Student: The target is a cytosolic protein from Borrelia, or possibly one domain of it: MMVGIGLAVTDSIKRYSKPMLLFKRDLIKNRTNASYEKKIDRKNSTKFEGVFLLKSEENIELFNSNVYIREIRAKVYTLSTLDFNREDQVLIGDNWMEIISLVKYFDVYFYGKVGYTILMLRKL

The starting minibinder is: GISLDELFQLILREVLENASSKEEAKKVIKEIIKENVPEEKYEEQAEFLEAQRDLVLVAFEEKMKEKKQ

The two are predicted to dock like this:
Amino acid sequence: MMVGIGLAVTDSIKRYSKPMLLFKRDLIKNRTNASYEKKIDRKNSTKFEGVFLLKSEENIELFNSNVYIREIRAKVYTLSTLDFNREDQVLIGDNWMEIISLVKYFDVYFYGKVGYTILMLRKL
Amino acid sequence: GISLDELFQLILREVLENASSKEEAKKVIKEIIKENVPEEKYEEQAEFLEAQRDLVLVAFEEKMKEKKQ
């Protein structure tokens, strides 16, 4: 019996997920001039889990057709249902990353689960 | 045809059974995708196929780390 190997993408994400922190971009009052700015509040984080992959410098030409997306340095695959948005930040180990874009996939082949989310990240 | 979930399971099994290096694993993945996914569908399904490849490689690397007998 094969131990610990998931048979579906979502099972694999769950199996290999590691802890991460989400930092939301929000309106933050500027104490010096009583105005509001959109920025990251690094004092408040929310935990989630995901599979972190740094984009390798090698390009497997099979799927890579977007040369202008070179700013993407990493991906996270996550089952988390947190409200991820562009410009939110993610801390993974010692790596501060910013969400450039995200894609949500529905994988109904596995028990009607919603599926997973891919975060496309740039390094800060 | 084969469902995307069945494709993932096939790739995972073949890689874990037949590849002895990361380079071989990438080759096995590429060959199975070429055999089961028409080339004209690659761009349409690119992110999902990349997810399959990425997660199979993660599983392969974890297996190689546990290669103690």

Tutor: Every structure we discuss, and every judgment about binding, is a computational prediction rather than a measurement.

Student: What does L49F do, in the binder's third helix?

Tutor: It performs about like the starting design in silico, so that design remains the parent. L49 rests against target F63, whereas the larger phenylalanine meets target M2. The binder repositions, and its F48 leaves target Y116. Contacts seem to be traded without a net gain.

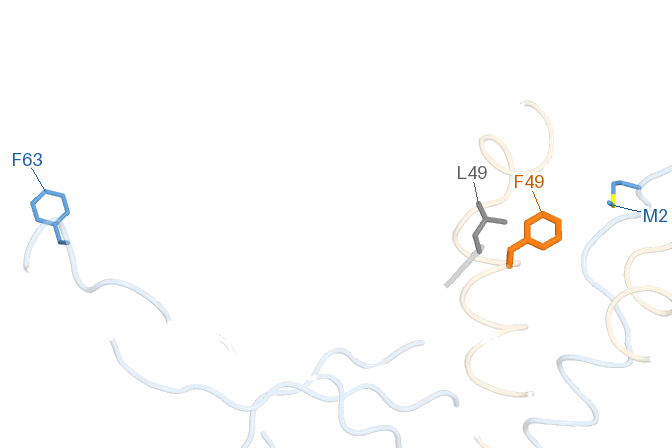
L49F with target M2 and F63; in the close-ups the old side chain is gray, the new one orange and the target's residues blue. These views use one predicted model apiece and draw its polar contacts as dashes; a bond that most other predictions lack is treated as absent in the text.

Student: What about F8H, in the first helix?

Tutor: This variant outperforms the parent in silico and replaces it. Histidine keeps phenylalanine's contacts with A8 and V9 on a target helix and adds a hydrogen bond to target S12, although binder F48 loses touch with target Y116. A ring with polar nitrogens plausibly suits a surface where small hydrophobic side chains sit beside a hydroxyl.

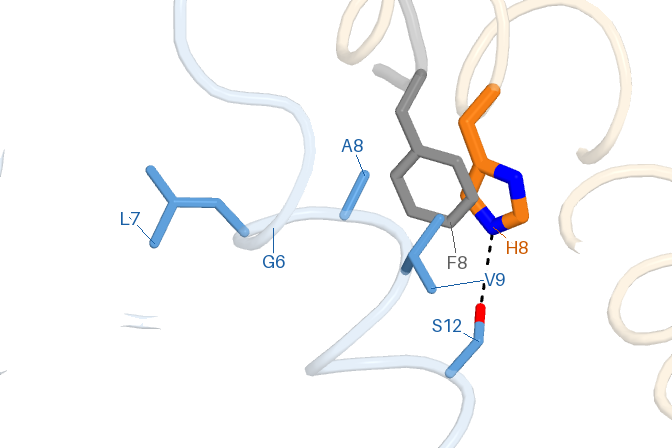
F8H with target G6, L7, A8, V9 and S12.

Student: How does D5L+R53H fare?

Tutor: It underperforms in silico and is dropped. In the first helix, D5 hydrogen-bonds to the backbone of target A8. Leucine lies against target I5, G6 and A8, but its side chain cannot make that bond. In the third helix, H53 gives up arginine's contact with target L62, and the binder sits differently. The lost hydrogen bond may matter, but either substitution could be responsible.

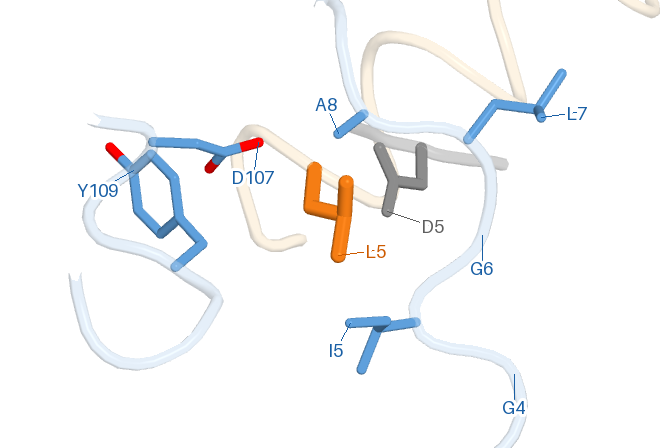
D5L with target G4, I5, G6, L7, A8, D107 and Y109.

Student: And R53E by itself?

Tutor: The prediction is essentially level, so the parent stays. Glutamate also abandons target L62, while binder D54 gains a salt bridge to target K55. Since even a charge reversal is tolerated, R53 looks dispensable. That points tentatively toward D5L as the trouble in the previous pair.

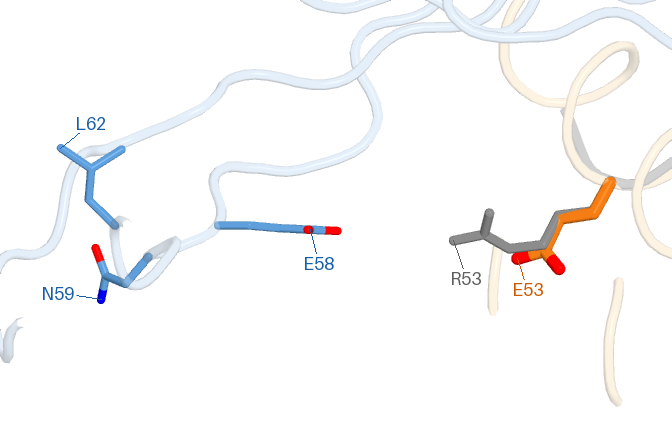
R53E with target E58, N59 and L62.

Student: What happens with Q45E+A59G, both in the third helix?

Tutor: The pair underperforms the parent in silico and is discarded. E45 makes fuller contact with target M2 than glutamine does, but G59 only grazes target Y16, against which alanine nestles. Glycine removes a methyl group and tends to destabilize helices, which could explain the decline, though neither substitution is isolated here.

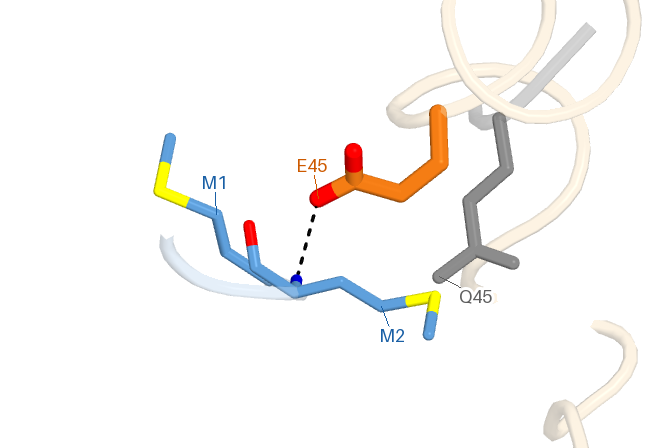
Q45E with target M1 and M2.

Student: What does A59P do?

Tutor: It underperforms by a wide margin in silico and is rejected. Alanine's contact with target Y16 gives way to a complex that cannot be modelled with confidence, so there are no new contacts to interpret. Proline lacks the backbone NH needed for helical hydrogen bonding and probably distorts the third helix where it meets the target.

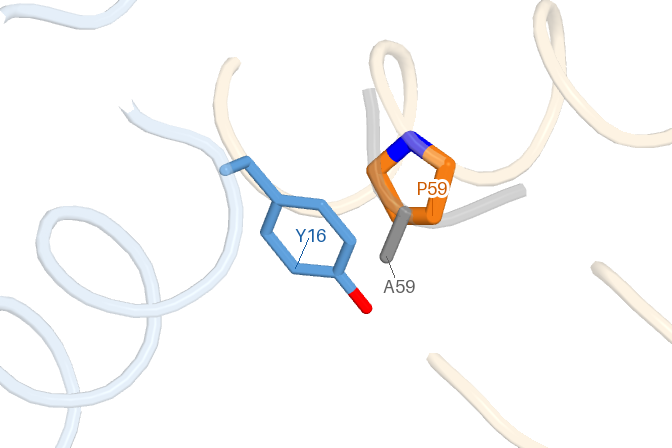
A59P with target Y16.

Student: How about Q9R+K26H?

Tutor: Together they outperform the parent in silico, and both are carried forward. R9, in the first helix, touches target A8 just as glutamine does. H26, in the second, trades lysine's salt bridge with target E58 for a glancing contact. Elsewhere, binder F48 gains target V103 and binder E50 gains target F63, while binder R53 comes near the similarly charged target K75. The contacts at the substituted positions don't explain the improvement, and neither substitution can take the credit alone.

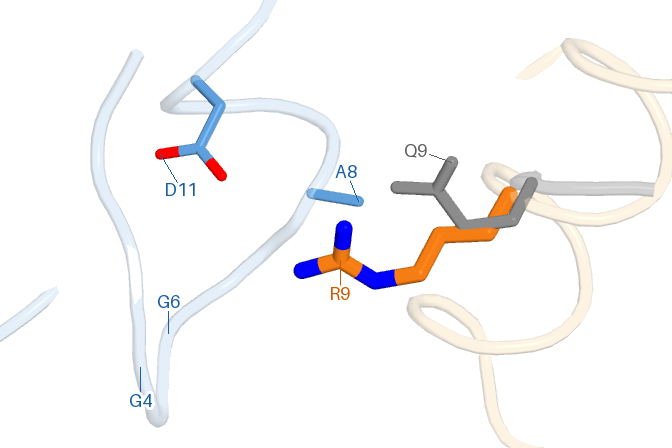
Q9R with target G4, G6, A8 and D11.

Student: What comes of A51H, in the third helix?

Tutor: In silico it outperforms the parent, and it becomes the new one. Alanine touches Y77 and Y116 on the target's strands. Histidine keeps those, reaches target Y105 and I118, and hydrogen-bonds to Y116. It seems to fill room that alanine leaves empty, with a polar ring well suited to tyrosines.

The binder also resettles. Its D5 meets target G6 and hydrogen-bonds to the backbone of target L7, and its E62 forms a salt bridge with target K18. Meanwhile binder Y42 and L49 leave target F63, and binder F48 leaves target V103. Some of the benefit may come from this rearrangement.

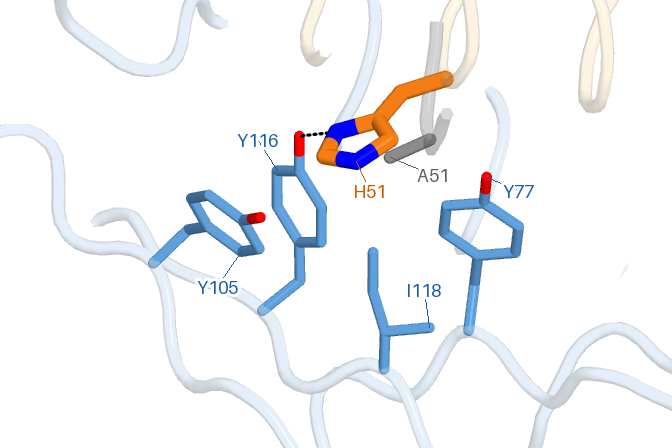
A51H with target Y77, Y105, Y116 and I118.

Student: What about E62R, farther along that helix?

Tutor: It makes no real difference in silico and is not kept. Arginine preserves the contact with target Y16 and hydrogen-bonds to its backbone, but replaces the salt bridge to target K18 with contact between two positive side chains. Target K55 gains a salt bridge with binder D54 and a like-charged neighbor in binder R53. Either these effects cancel, or the K18 bridge contributes little.

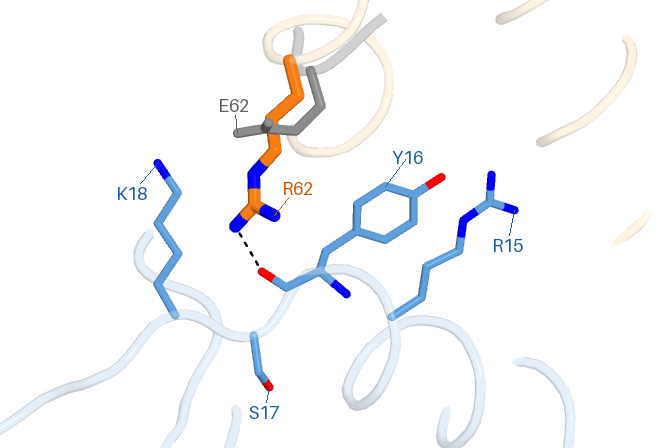
E62R with target R15, Y16, S17 and K18.

Student: How does Q45Y+K65R compare?

Tutor: The variant ties with the parent in silico, and the parent stands. Q45 only brushes target M1, while tyrosine leans on V3 in the same target loop. Near the end of the binder's third helix, K65 sits close to the positive target K18, whereas arginine has no lasting contact. Both changes look helpful locally, yet together they bring no evident gain.

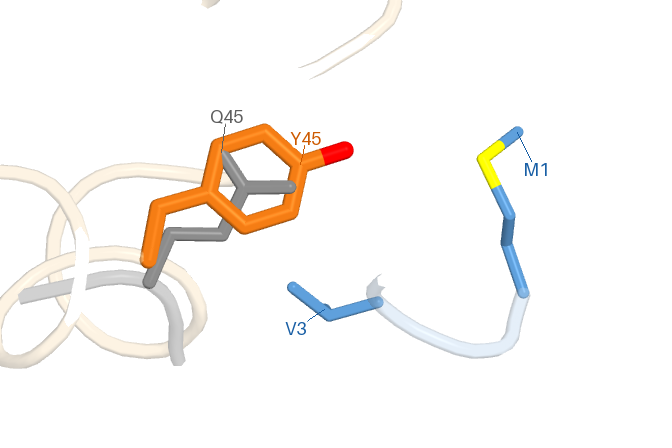
Q45Y with target M1 and V3.

Student: And E47D, in the third helix?

Tutor: Performance in silico is about unchanged, so E47 stays. Glutamate and aspartate both just skim target Y105. Shortening the side chain while keeping its charge apparently costs little at such a marginal contact.

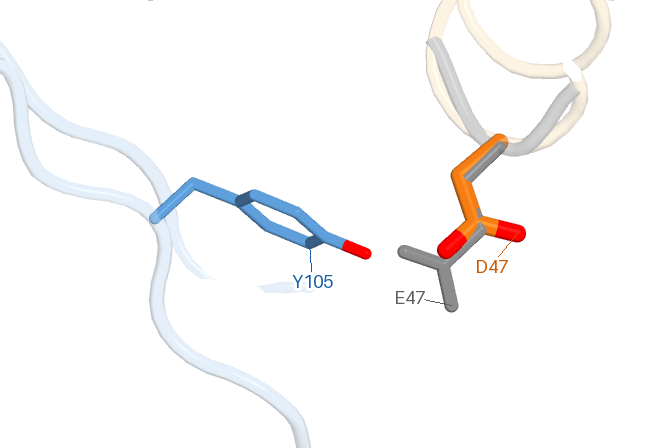
E47D with target Y105.

Student: What does H8L do?

Tutor: It underperforms in silico, so the histidine is retained. Leucine still lies against target A8 and V9, but the hydrogen bond to target S12 disappears. Binder L55 also loses target V51, and binder R53 approaches the positive target K55. Phenylalanine and leucine both offer hydrophobic contact, and both trail histidine, which suggests that the hydrogen bond is what sets it apart.

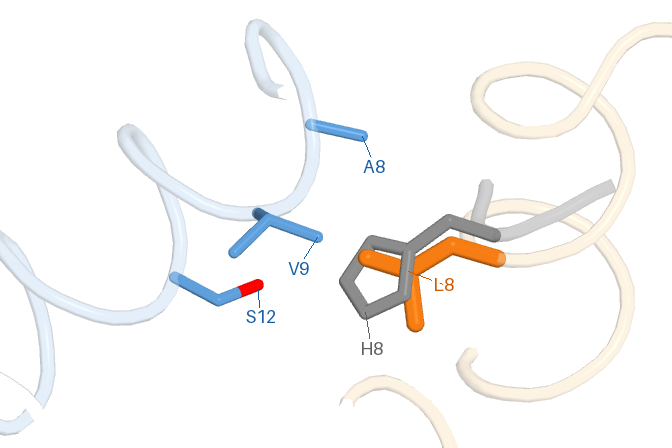
H8L with target A8, V9 and S12.

Student: What about Q45Y alone?

Tutor: It matches the parent in silico and is set aside. Glutamine's faint contact with target M1 goes, and this time tyrosine finds no consistent partner, although binder D54 gains a salt bridge to target K55. The V3 contact seen in the paired variant therefore looks unreliable.

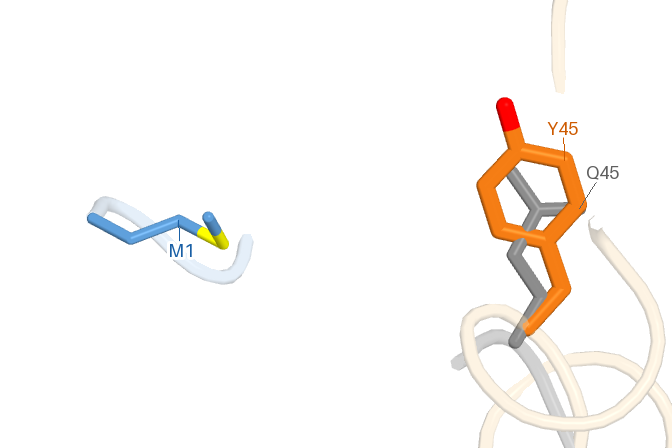
Q45Y with target M1.

Student: How does E47F do?

Tutor: This one underperforms the parent in silico and is not adopted. Phenylalanine loses glutamate's light touch on target Y105 without finding another partner, and the binder moves on the target. Since aspartate is tolerated, the position may prefer an acidic or smaller side chain to a bulky hydrophobic ring, though the contacts alone don't settle why.

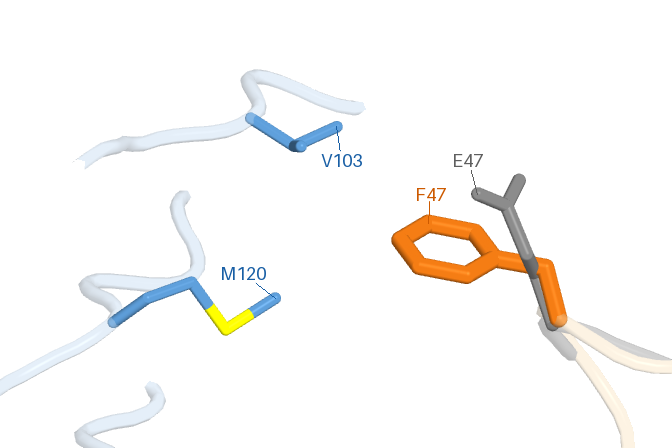
E47F with target V103 and M120, the old binder laid onto the new pose.

Student: And K65R on its own?

Tutor: In silico it is on a par with the parent, which stays. As before, lysine is near target K18 and arginine holds no stable contact. Any repulsion between the two lysines is probably too weak for its removal to matter.

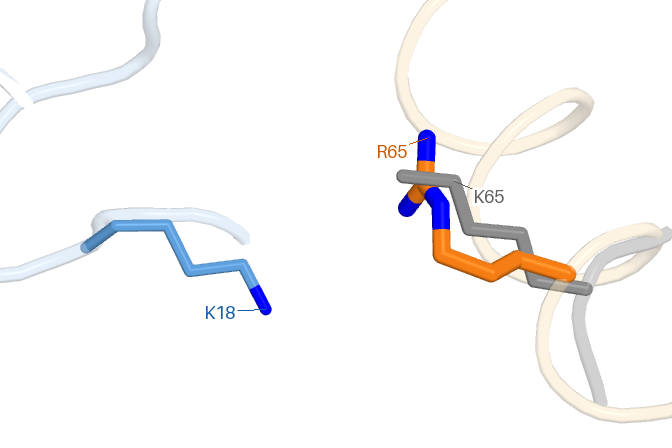
K65R with target K18.

Student: What happens with K34E, in the second helix?

Tutor: The predicted performance hardly moves, and K34 is kept. Neither lysine nor glutamate engages the target, which likely explains why reversing the charge has so little effect.

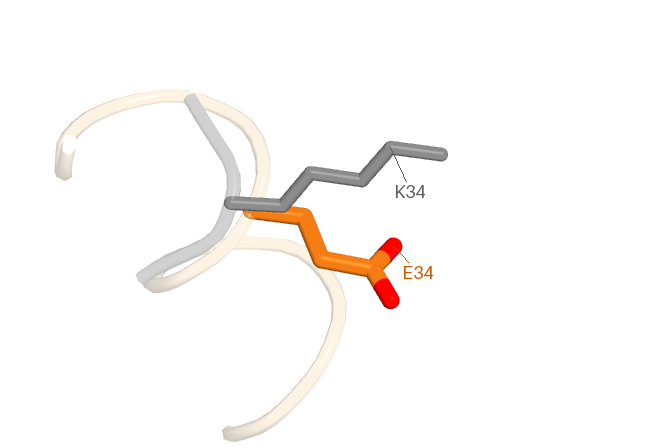
K34E, with no target residue near enough to be drawn.

Student: What does E62V do?

Tutor: It comes out even with the parent in silico and is not carried forward. Valine keeps the contact with target Y16 but cannot form the salt bridge with target K18. Glutamate, arginine and valine all touch Y16 and perform alike, so that bridge appears optional.

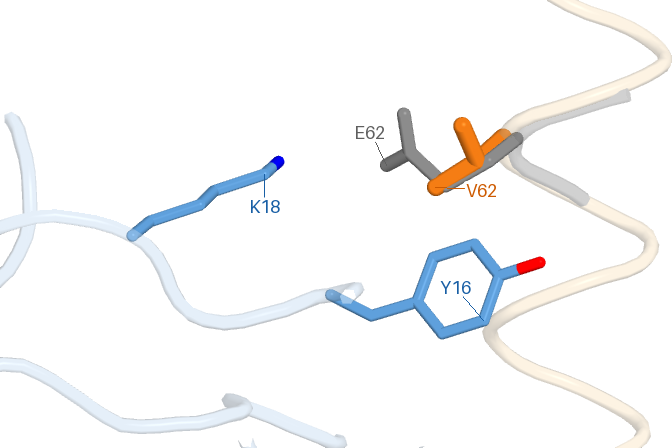
E62V with target Y16 and K18.

Student: Which design is best overall?

Tutor: The one carrying F8H+Q9R+K26H+A51H. It far outperforms the starting design in silico, and its interface is predicted with confidence. Its sequence is: GISLDELHRLILREVLENASSKEEAHKVIKEIIKENVPEEKYEEQAEFLEHQRDLVLVAFEEKMKEKKQ

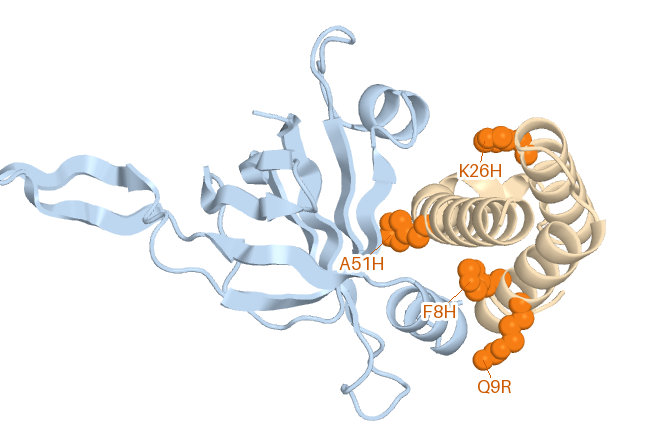
The final complex, with the target pale blue, the binder pale orange and the side chains that differ from the start as orange spheres.

Student: So what does this target want from a binder?

Tutor: The predictions favor a binder whose first and third helices cover the target's helix from L7 to Y16 and the nearby strands. The clearest preferences are for rings that both pack and hydrogen-bond: binder H8 beside target A8, V9 and S12, and binder H51 among target Y77, Y105, Y116 and I118. Binder R9 and H26 are favored only as a pair.

In the final model, binder F48 meets target V3 and Y105, while binder L55 and V58 supply hydrophobic contact around target V51 and L53, with L55 also reaching the target helix. Binder D54 forms a salt bridge with target K75 and a hydrogen bond with target Y77. These four are never varied, so their importance is inferred from structure alone. Binder D5, bonding to the backbone of target L7 and A8, and the small, helix-friendly A59, against target Y16, also seem worth keeping.

Binder positions 34, 53, 62 and 65 tolerate some change, as does tyrosine at 45, with no predicted benefit. The predictions argue against purely hydrophobic side chains at binder position 8, phenylalanine at 47, possibly leucine at 5 and glycine at 59, and most strongly proline at 59.